# Editing an antibody Fv against a YwqK family antitoxin

An aspartate on a target loop sat at the centre of the site, hydrogen-bonded by both antibody chains. The target was a YwqK family antitoxin from Candidatus Binatus sp., possibly a single domain of it.

Target sequence: MKTVNGQDVKEGPFVIYHDDGSKMLQGEYHDGKQTGEWTRWYDNGQKASVDHYKDGVQDGEHTGWYTDGKIAAIGMYRDGKRDGVWKRWDPQGFKNWEETYKDDKKIS

Starting Fv: VH: QVQLVQSGAEVKKPGSSVKVSCKASGYTFTDYNMHWVRQAPGQGLEWIGYIFPKAGPIEYNQNFKDKATITADESTNTAYMELSSLRSEDTAFYFCARRDRYHSYWGQGTTVTVSS VL: DIQLTQSPSSLSASVGDRVTMSCKSSQSDSDDDFPSYSFAWYQQKPGKAPKLLIYWTSKLASGVPSRFSGSGSGTDFTLTISSLQPEDIATYYCHQYYLLWTFGGGTKLEIK

Predicted starting complex, target first:
């Protein structure tokens, strides 16, 4: 936490917990905005997602998982929008496929 | 064996404050979030906020940010909720509650009555 | 903040009936099922604290009769009682507990 113009803004490490004390969300703030890598967990301890932020906006790699730890999605964000090739898996792991995005719009 | 025991009923005048306690036993107090929920007579459940005693995160329902203050005392395994500037619409039952993935545990409730 | 809208607000049914009530979340679906894994149903009888019935959308809490079941995903959730019993008279609340707690407005269940 730091003070800017008499107002406290979030700064540095940030962690929130599920009701059972396990981590729910972890990351870092700079000048009140999310920055760098942010990790989310289900309440069973499995990672749910890893995302990246620049000045409070999603920018960089996204990785997502199902509750059993199986991979669900990998792709990139740019300026808060899905961009480029995204790889997806179904929940049972039987199939995977690719989707291509530009400005959050699926183009293939 | 998990028990949440709340302080007794309160009758308060408008404009005053009240502090409700919730003493926990049967588990490690600092390992779980403690939530506060209110229920006005004949109405539904309304979440007030929570505290995580170990690390100190506190979050409030926006409707209660200027009304409620949640604290915890690790030495006594007790959570507190203070309501300020009481008005008649603050008349309600107030519960503390703790949950994990499989269970929820609720205090017995504390009646706060605000009347002139 | 998330809003939960329960319907109907009240319901009257006969013993033995199949009873269904629903809850809709205002949160936009961000294209995954993550929020639905932090969804529960509670039963509350007059003068008592709420009792957990269902957690993780569809998992039956310990000691809860098997006539209760939950389902749903995304923003739409349902509680079902397969054969209504007299002791099921109560108000039922949906509950989302992912980041912050939110309760629905409740469905009051009565026996005809």
């Amino acid at each position: 936490m730091k003070t800017v113009n008499g107002q406290d803004v979030k700064e540095g490490p940030f962690v929130i917990y599920h009701d059972d004390g396990s981590k729910m969300l972890q990351g870092e703030y700079h000048d009140g905005k999310q920055t760098g890598e942010w990790t989310r967990w289900y309440d069973n301890g499995q990672k749910a997602s890893v995302d990246h932020y620049k000045d409070g906006v999603q920018d960089g790699e996204h990785t997502g998982w199902y509750t059993d730890g199986k991979i669900a999605a990998i792709g990139m964000y740019r300026d808060g929008k899905r961009d480029g090739v995204w790889k997806r898996w179904d929940p049972q792991g039987f199939k995977n496929w690719e989707e291509t995005y530009k400005d959050d719009k699926k183009i293939s | 064996q998990v028990q949440l025991v709340q302080s007794g009923a309160e009758v308060k005048k408008p404009g005053s404050s009240v502090k409700v306690s919730c003493k926990a036993s049967g588990y490690t107090f600092t390992d779980y979030n403690m939530h506060w929920v209110r229920q006005a007579p004949g109405q539904g459940l309304e979440w007030i906020g929570y505290i995580f005693p170990k690390a100190g995160p506190i979050e409030y329902n926006q409707n209660f940010k200027d009304k409620a203050t949640i604290t915890a005392d690790e030495s006594t395994n007790t959570a507190y909720m203070e309501l300020s500037s009481l008005r008649s619409e603050d008349t309600a039952f107030y519960f503390c509650a703790r949950r994990d993935r499989y269970h929820s545990y609720w205090g017995q409730g504390t009646t706060v009555t605000v009347s002139s | 903040d998330i809003q939960l809208t329960q319907s109907p607000s009240s319901l009257s049914a006969s013993v033995g009936d199949r009873v269904t009530m629903s809850c809709k979340s205002s949160q936009s679906d961000s294209d995954d099922d993550f929020p639905s894994y932090s969804f529960a149903w509670y039963q509350q009888k007059p003068g008592k604290a709420p009792k957990l019935l269902i957690y993780w959308t569809s998992k039956l809490a310990s000691g809860v009769p098997s006539r209760f079941s939950g389902s749903g995903s995304g923003t739409d959730f349902t509680l079902t009682i397969s054969s209504l019993q007299p002791e099921d008279i109560a108000t039922y609340y949906c509950h989302q507990y992912y980041l912050l707690w939110t309760f629905g407005g409740g469905t009051k269940l009565e026996i005809k």

All structures and binding outcomes here were predicted by computer, not measured. Binder residues carry H: (heavy) or L: (light) and are numbered sequentially along each chain; unprefixed residues are the target's. Each round edited the parent sequence, the best design so far, which only an improvement replaced.

## Round 1

H:N33→Y and H:R99→Y changed residues touching D19, while L:F34→L changed a ring lying against Y42 and A48. Predicted binding was greatly reduced, and no reliable pose emerged. The tyrosines may have crowded D19, but the edits could not be separated.

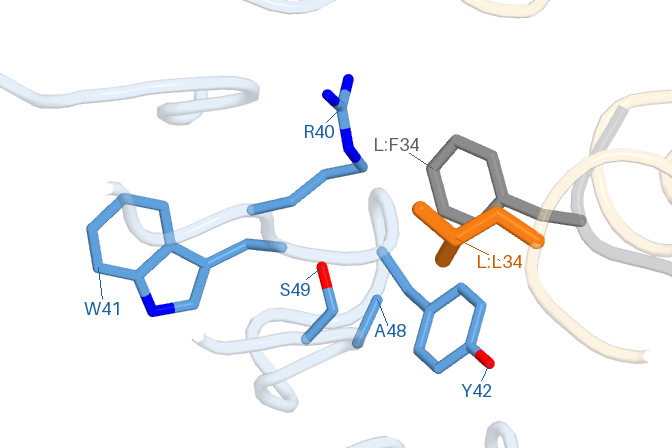
L:F34→L near Y42 and A48, with the old side chain gray, the new one orange and target residues blue. Throughout, dashed lines are the polar contacts of just the one model drawn; the text goes by what most predictions agree on, which may be fewer bonds.

## Round 2

H:R101→N shortened a side chain resting on D43 and N44. This alone sharply reduced predicted binding. The pose became uncertain; arginine's reach and positive charge probably suited the acidic D43 loop.

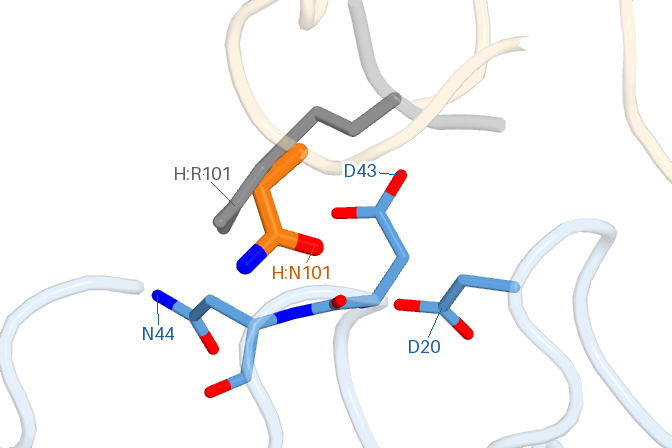
H:R101→N near D20, D43 and N44.

## Round 3

H:D31→N altered a residue whose backbone hydrogen-bonded to that of G21, and L:F34→Y added a hydroxyl beside Y42 and A48. Predicted binding was reduced. Without a dependable pose, the cause stayed unclear.

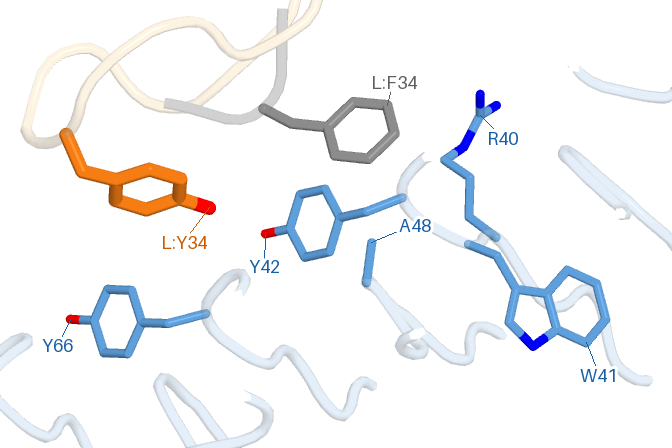
L:F34→Y laid onto the parent pose, near W41, Y42 and A48.

## Round 4

H:N33→R replaced a hydrogen-bond partner of D19, and H:F52→K replaced the ring covering Y17 and G21. The pair reduced predicted binding and left the pose unresolved. Lost aromatic packing or arginine's bulky tip may have outweighed any attraction to D19.

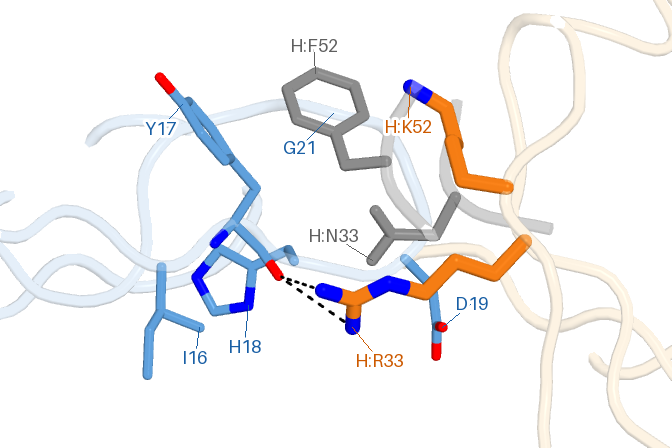
H:N33→R and H:F52→K near Y17, D19 and G21.

## Round 5

H:N33→K changed the same partner of D19, and L:Y98→L replaced a tyrosine that touched M24 and hydrogen-bonded to R40. Predicted binding was greatly improved, and both edits entered the parent sequence.

H:K33 kept the backbone-to-backbone bond with D19, lay along H18 and D19, and reached the Y17 backbone with a new hydrogen bond. L:L98 retained only M24, a good hydrophobic match. Elsewhere, L:D33 gained a hydrogen bond to Y77, while H:D31 lost its bond to G21 and L:L99 left I16. Slender lysine may have fitted where tyrosine and arginine could not, though neither edit was tested alone.

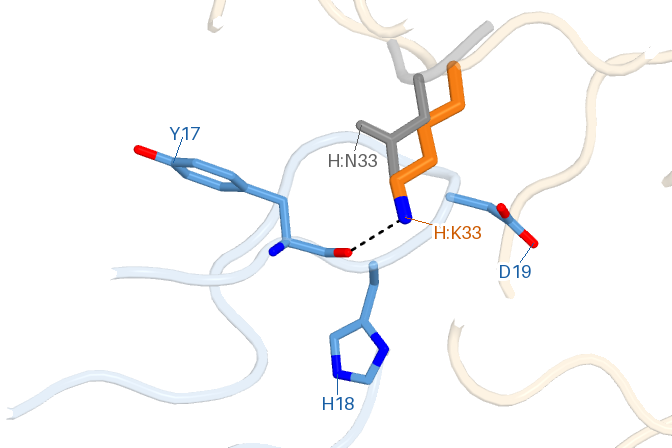
H:N33→K beside Y17, H18 and D19.

## Round 6

H:R99→Y changed a contact with D19, while L:D33→H removed a carboxylate that bonded to Y77 and formed a salt bridge with R88. The result was reduced predicted binding. H:Y99 still touched D19, and L:H33 hydrogen-bonded to R82 and R88. Both edits gave up a complementary charge, the likely cost.

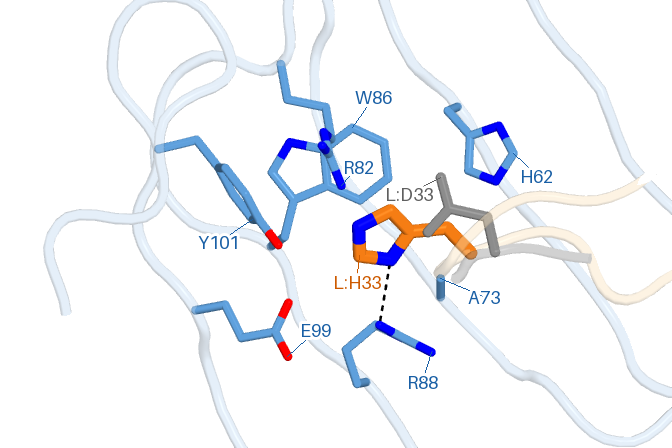
L:D33→H near R82, W86 and R88.

## Round 7

H:Y32→F took the hydroxyl off a ring leaning on D20. Predicted binding was essentially unchanged, and the parent sequence kept tyrosine. Phenylalanine made the same contact, suggesting that the hydroxyl contributed little.

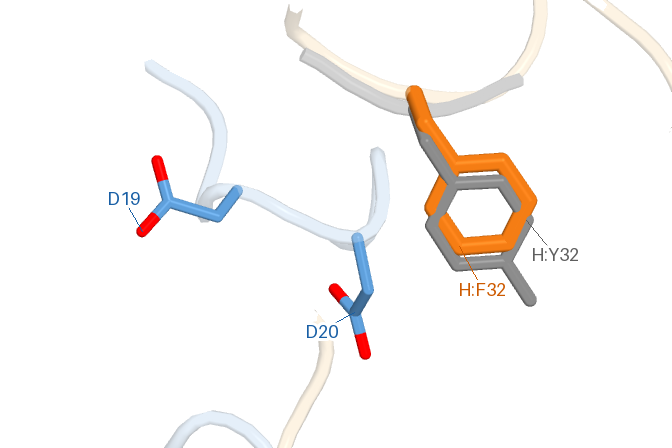
H:Y32→F beside D19 and D20.

## Round 8

H:Y32→E replaced the ring against D20, and L:L98→F enlarged the side chain against M24. Together they reduced predicted binding. Both contacts persisted, but L:D33 lost Y77 and L:F34 lost a contact with R40. Glutamate may have repelled D20, or phenylalanine may have nudged the neighbouring light-chain loop.

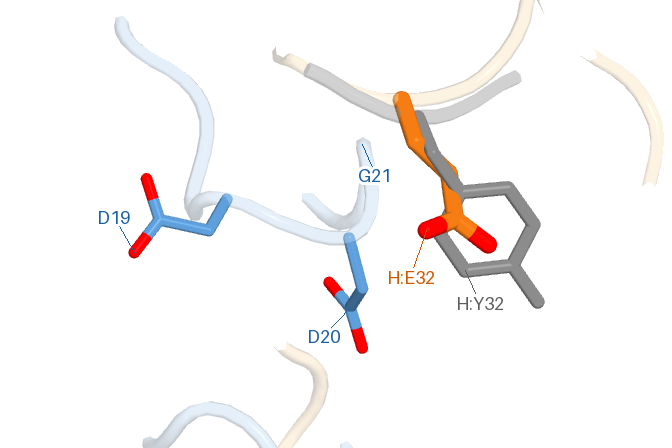
H:Y32→E near D19, D20 and G21.

## Round 9

H:D31→P changed a residue grazing D20 and G21, and H:F52→Y extended the ring over Y17 and G21. A large reduction in predicted binding followed, with no trustworthy pose. Proline could have distorted the loop, or the hydroxyl could have lacked room.

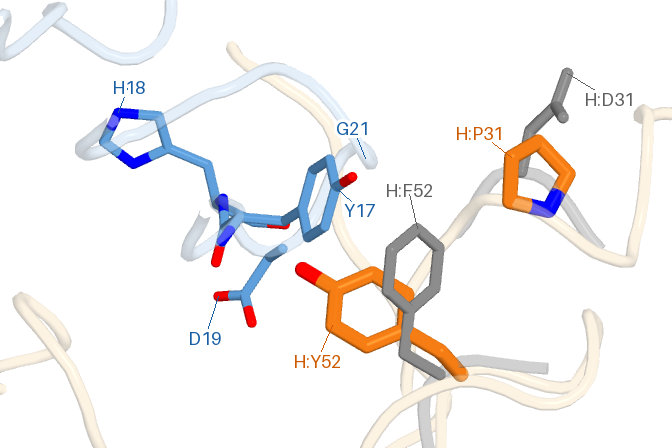
H:F52→Y and H:D31→P laid onto the parent pose, near Y17 and G21.

## Round 10

L:W56→L replaced an indole spanning Y42, D43 and T67. Predicted binding was reduced. Leucine only brushed D43, so the breadth of tryptophan was probably needed to cover this loop surface.

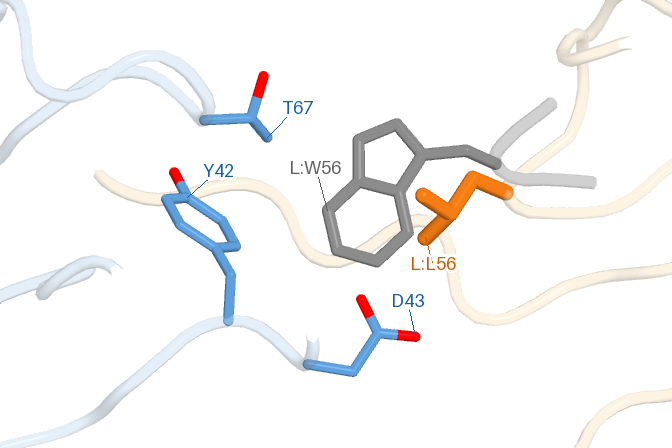
L:W56→L near Y42, D43 and T67.

## Round 11

L:Y97→M changed a residue in marginal contact with D19 and D43. The edit reduced predicted binding. Methionine's contacts were equally faint and did not explain this. However, L:D33 lost Y77 and L:F34 lost R40 and A48, suggesting that the tyrosine supported the loop carrying them.

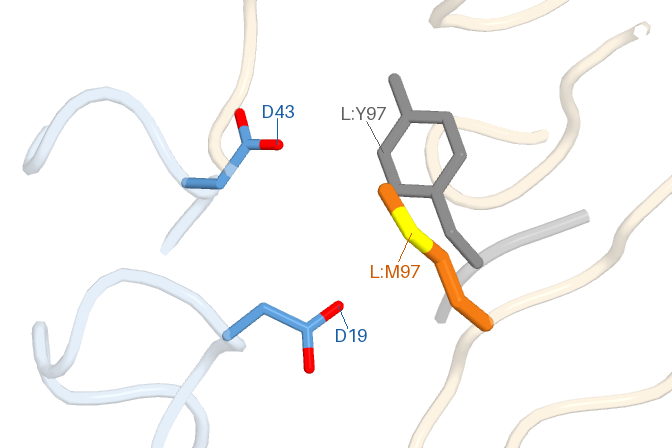
L:Y97→M near D19 and D43.

## Round 12

H:K33→N reverted the lysine lying along Y17, H18 and D19, and L:D33→M replaced the partner of Y77 and R88. Predicted binding was strongly reduced. Asparagine recovered its original D19 contacts but not the bond to Y17, and methionine found no lasting partner. H:F52 and H:A55 also came off Y17, so the lysine may have helped seat that edge, although the lost salt bridge could also have mattered.

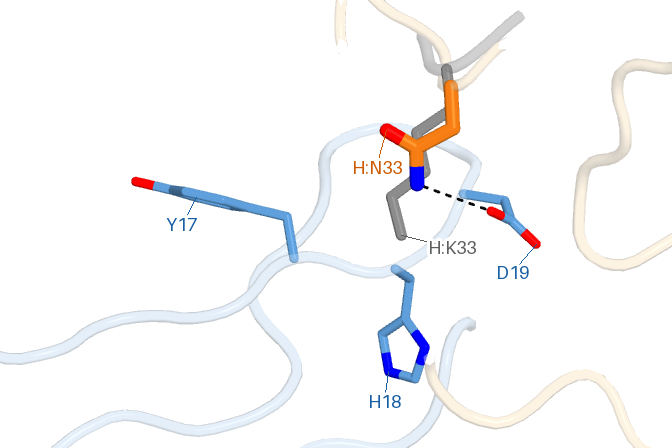
H:K33→N beside Y17, H18 and D19.

## Round 13

H:Y32→N and H:F52→S put small polar groups in place of rings, the first on D20 and the second on Y17 and G21. Predicted binding came out reduced. H:N32 still met D20, but H:S52 made no stable contact and H:A55 left Y17. H:D31 regained its backbone bond to G21, apparently too little to offset the lost packing.

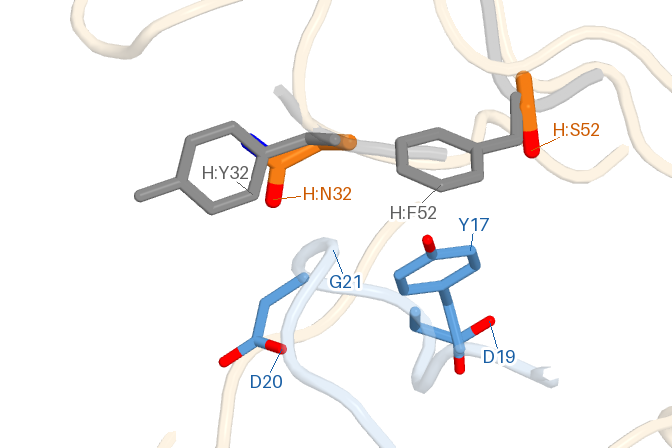
H:Y32→N and H:F52→S near Y17, D20 and G21.

## Round 14

L:S38→Y enlarged a serine that had no consistent contact with the target. It improved predicted binding and was carried forward.

The new ring lay against H18 and D43, and the tyrosine hydrogen-bonded to the D43 backbone. It probably filled unused space and bridged the two acidic loops. Nearby contacts rearranged: L:D31 and L:D32 formed salt bridges with R82 and R40 respectively, L:F34 reached M24, and L:D33 released Y77 and R88.

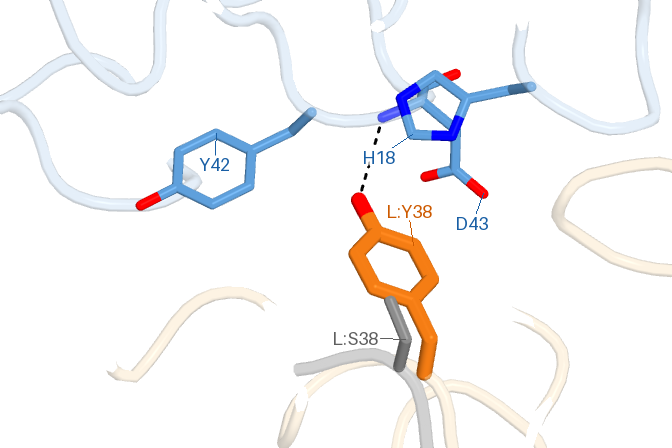
L:S38→Y near H18, Y42 and D43.

## Round 15

H:R99→I replaced the arginine against D19, and L:Y97→F trimmed a ring that skimmed the same aspartate. Predicted binding was reduced. The contacts looked alike and offered no explanation, though losing a positive charge beside D19 would fit rounds 1 and 6 too.

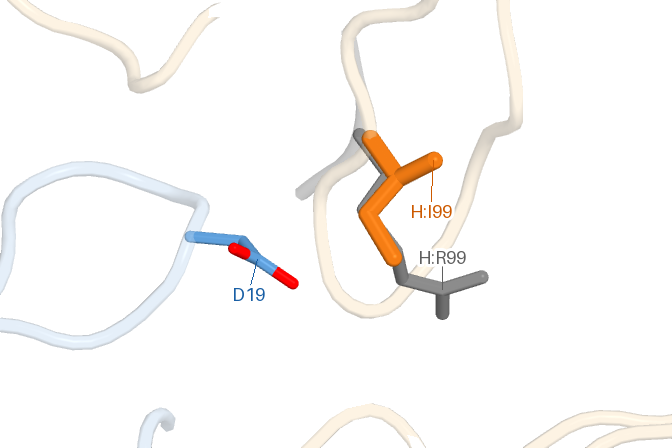
H:R99→I beside D19.

## Round 16

H:D100→E lengthened a residue grazing D20, L:L99→A shortened one now touching I16, and L:W101→F replaced a hydrogen-bond donor to D19. Predicted binding was heavily reduced. The pose shifted: H:E100 and L:A99 had no stable contacts, L:F101 scarcely reached D19, and the R40 and R82 salt bridges disappeared. L:F34 traded M24 for A72. Losing the indole NH at D19 was a plausible cause, but it was not isolated.

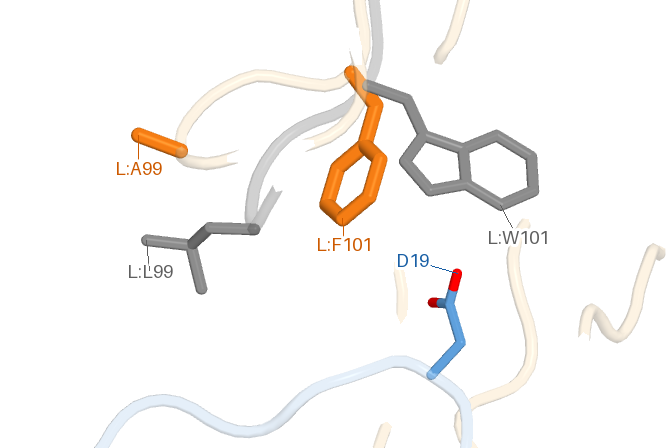
L:L99→A and L:W101→F with target D19, the old binder laid onto the new pose.

## Round 17

H:D100→V changed the aspartate at the edge of D20. L:F34→Y altered the ring against M24, R40, W41, Y42 and A48, and L:Y37→L replaced the one against Y42 and T67. Predicted binding was improved, and all three edits were kept.

H:V100 settled against D20, probably relieving repulsion between carboxylates. L:Y34 left M24 but hydrogen-bonded to the W41 backbone. L:L37 retained only Y42, and L:L99 lost I16. L:F34→Y had accompanied a reduction in round 3, so either its surroundings mattered or the other edits drove these outcomes.

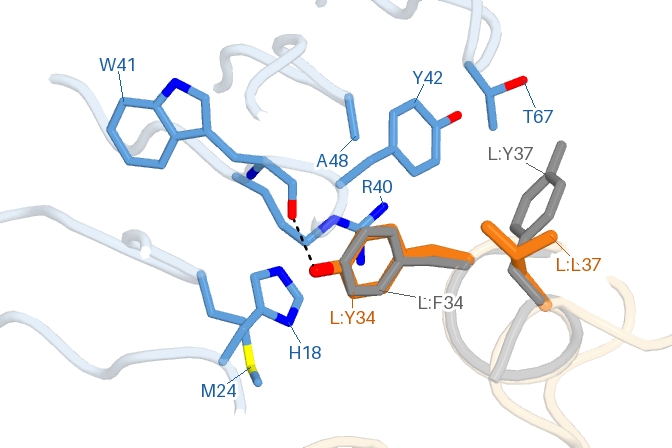
L:F34→Y and L:Y37→L near R40, W41, Y42, A48 and T67.

## The final design

The round 17 design was the best overall, with predicted binding greatly improved over the start. It carried H:N33→K, H:D100→V, L:F34→Y, L:Y37→L, L:S38→Y and L:Y98→L, and its interface was modelled with confidence.

Final Fv: VH: QVQLVQSGAEVKKPGSSVKVSCKASGYTFTDYKMHWVRQAPGQGLEWIGYIFPKAGPIEYNQNFKDKATITADESTNTAYMELSSLRSEDTAFYFCARRVRYHSYWGQGTTVTVSS VL: DIQLTQSPSSLSASVGDRVTMSCKSSQSDSDDDYPSLYFAWYQQKPGKAPKLLIYWTSKLASGVPSRFSGSGSGTDFTLTISSLQPEDIATYYCHQYLLLWTFGGGTKLEIK

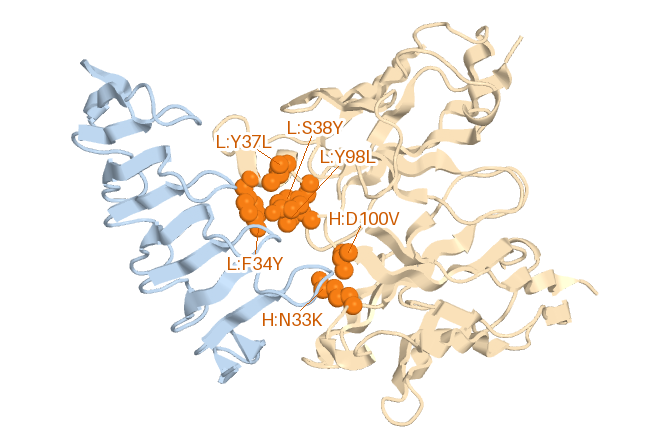
The final complex, with the target pale blue, the binder pale orange and side chains differing from the start as orange spheres.

## What this target wanted

The predictions favored surrounding D19 with hydrogen-bond donors and positive charge, supplied by H:K33, H:H35, H:R99 and L:W101. At the D43 loop they favored the long, basic H:R101, the broad L:W56 and the bridging L:Y38, each supported by a single edit. Tyrosine was also preferred to methionine at L:97, despite little direct contact.

Combined edits pointed less firmly to phenylalanine at H:52 over Y17, leucine at L:98 against M24, and an aromatic ring at L:34 beside Y42. Near D20, they pointed to uncharged residues: a ring at H:32 and valine at H:100. Every predicted improvement included a new hydrogen bond to the target's backbone, at Y17, D43 or W41.

The predictions argued against placing acids beside D20, removing arginines that faced the target's aspartates, and shrinking the tryptophans or the ring over Y17.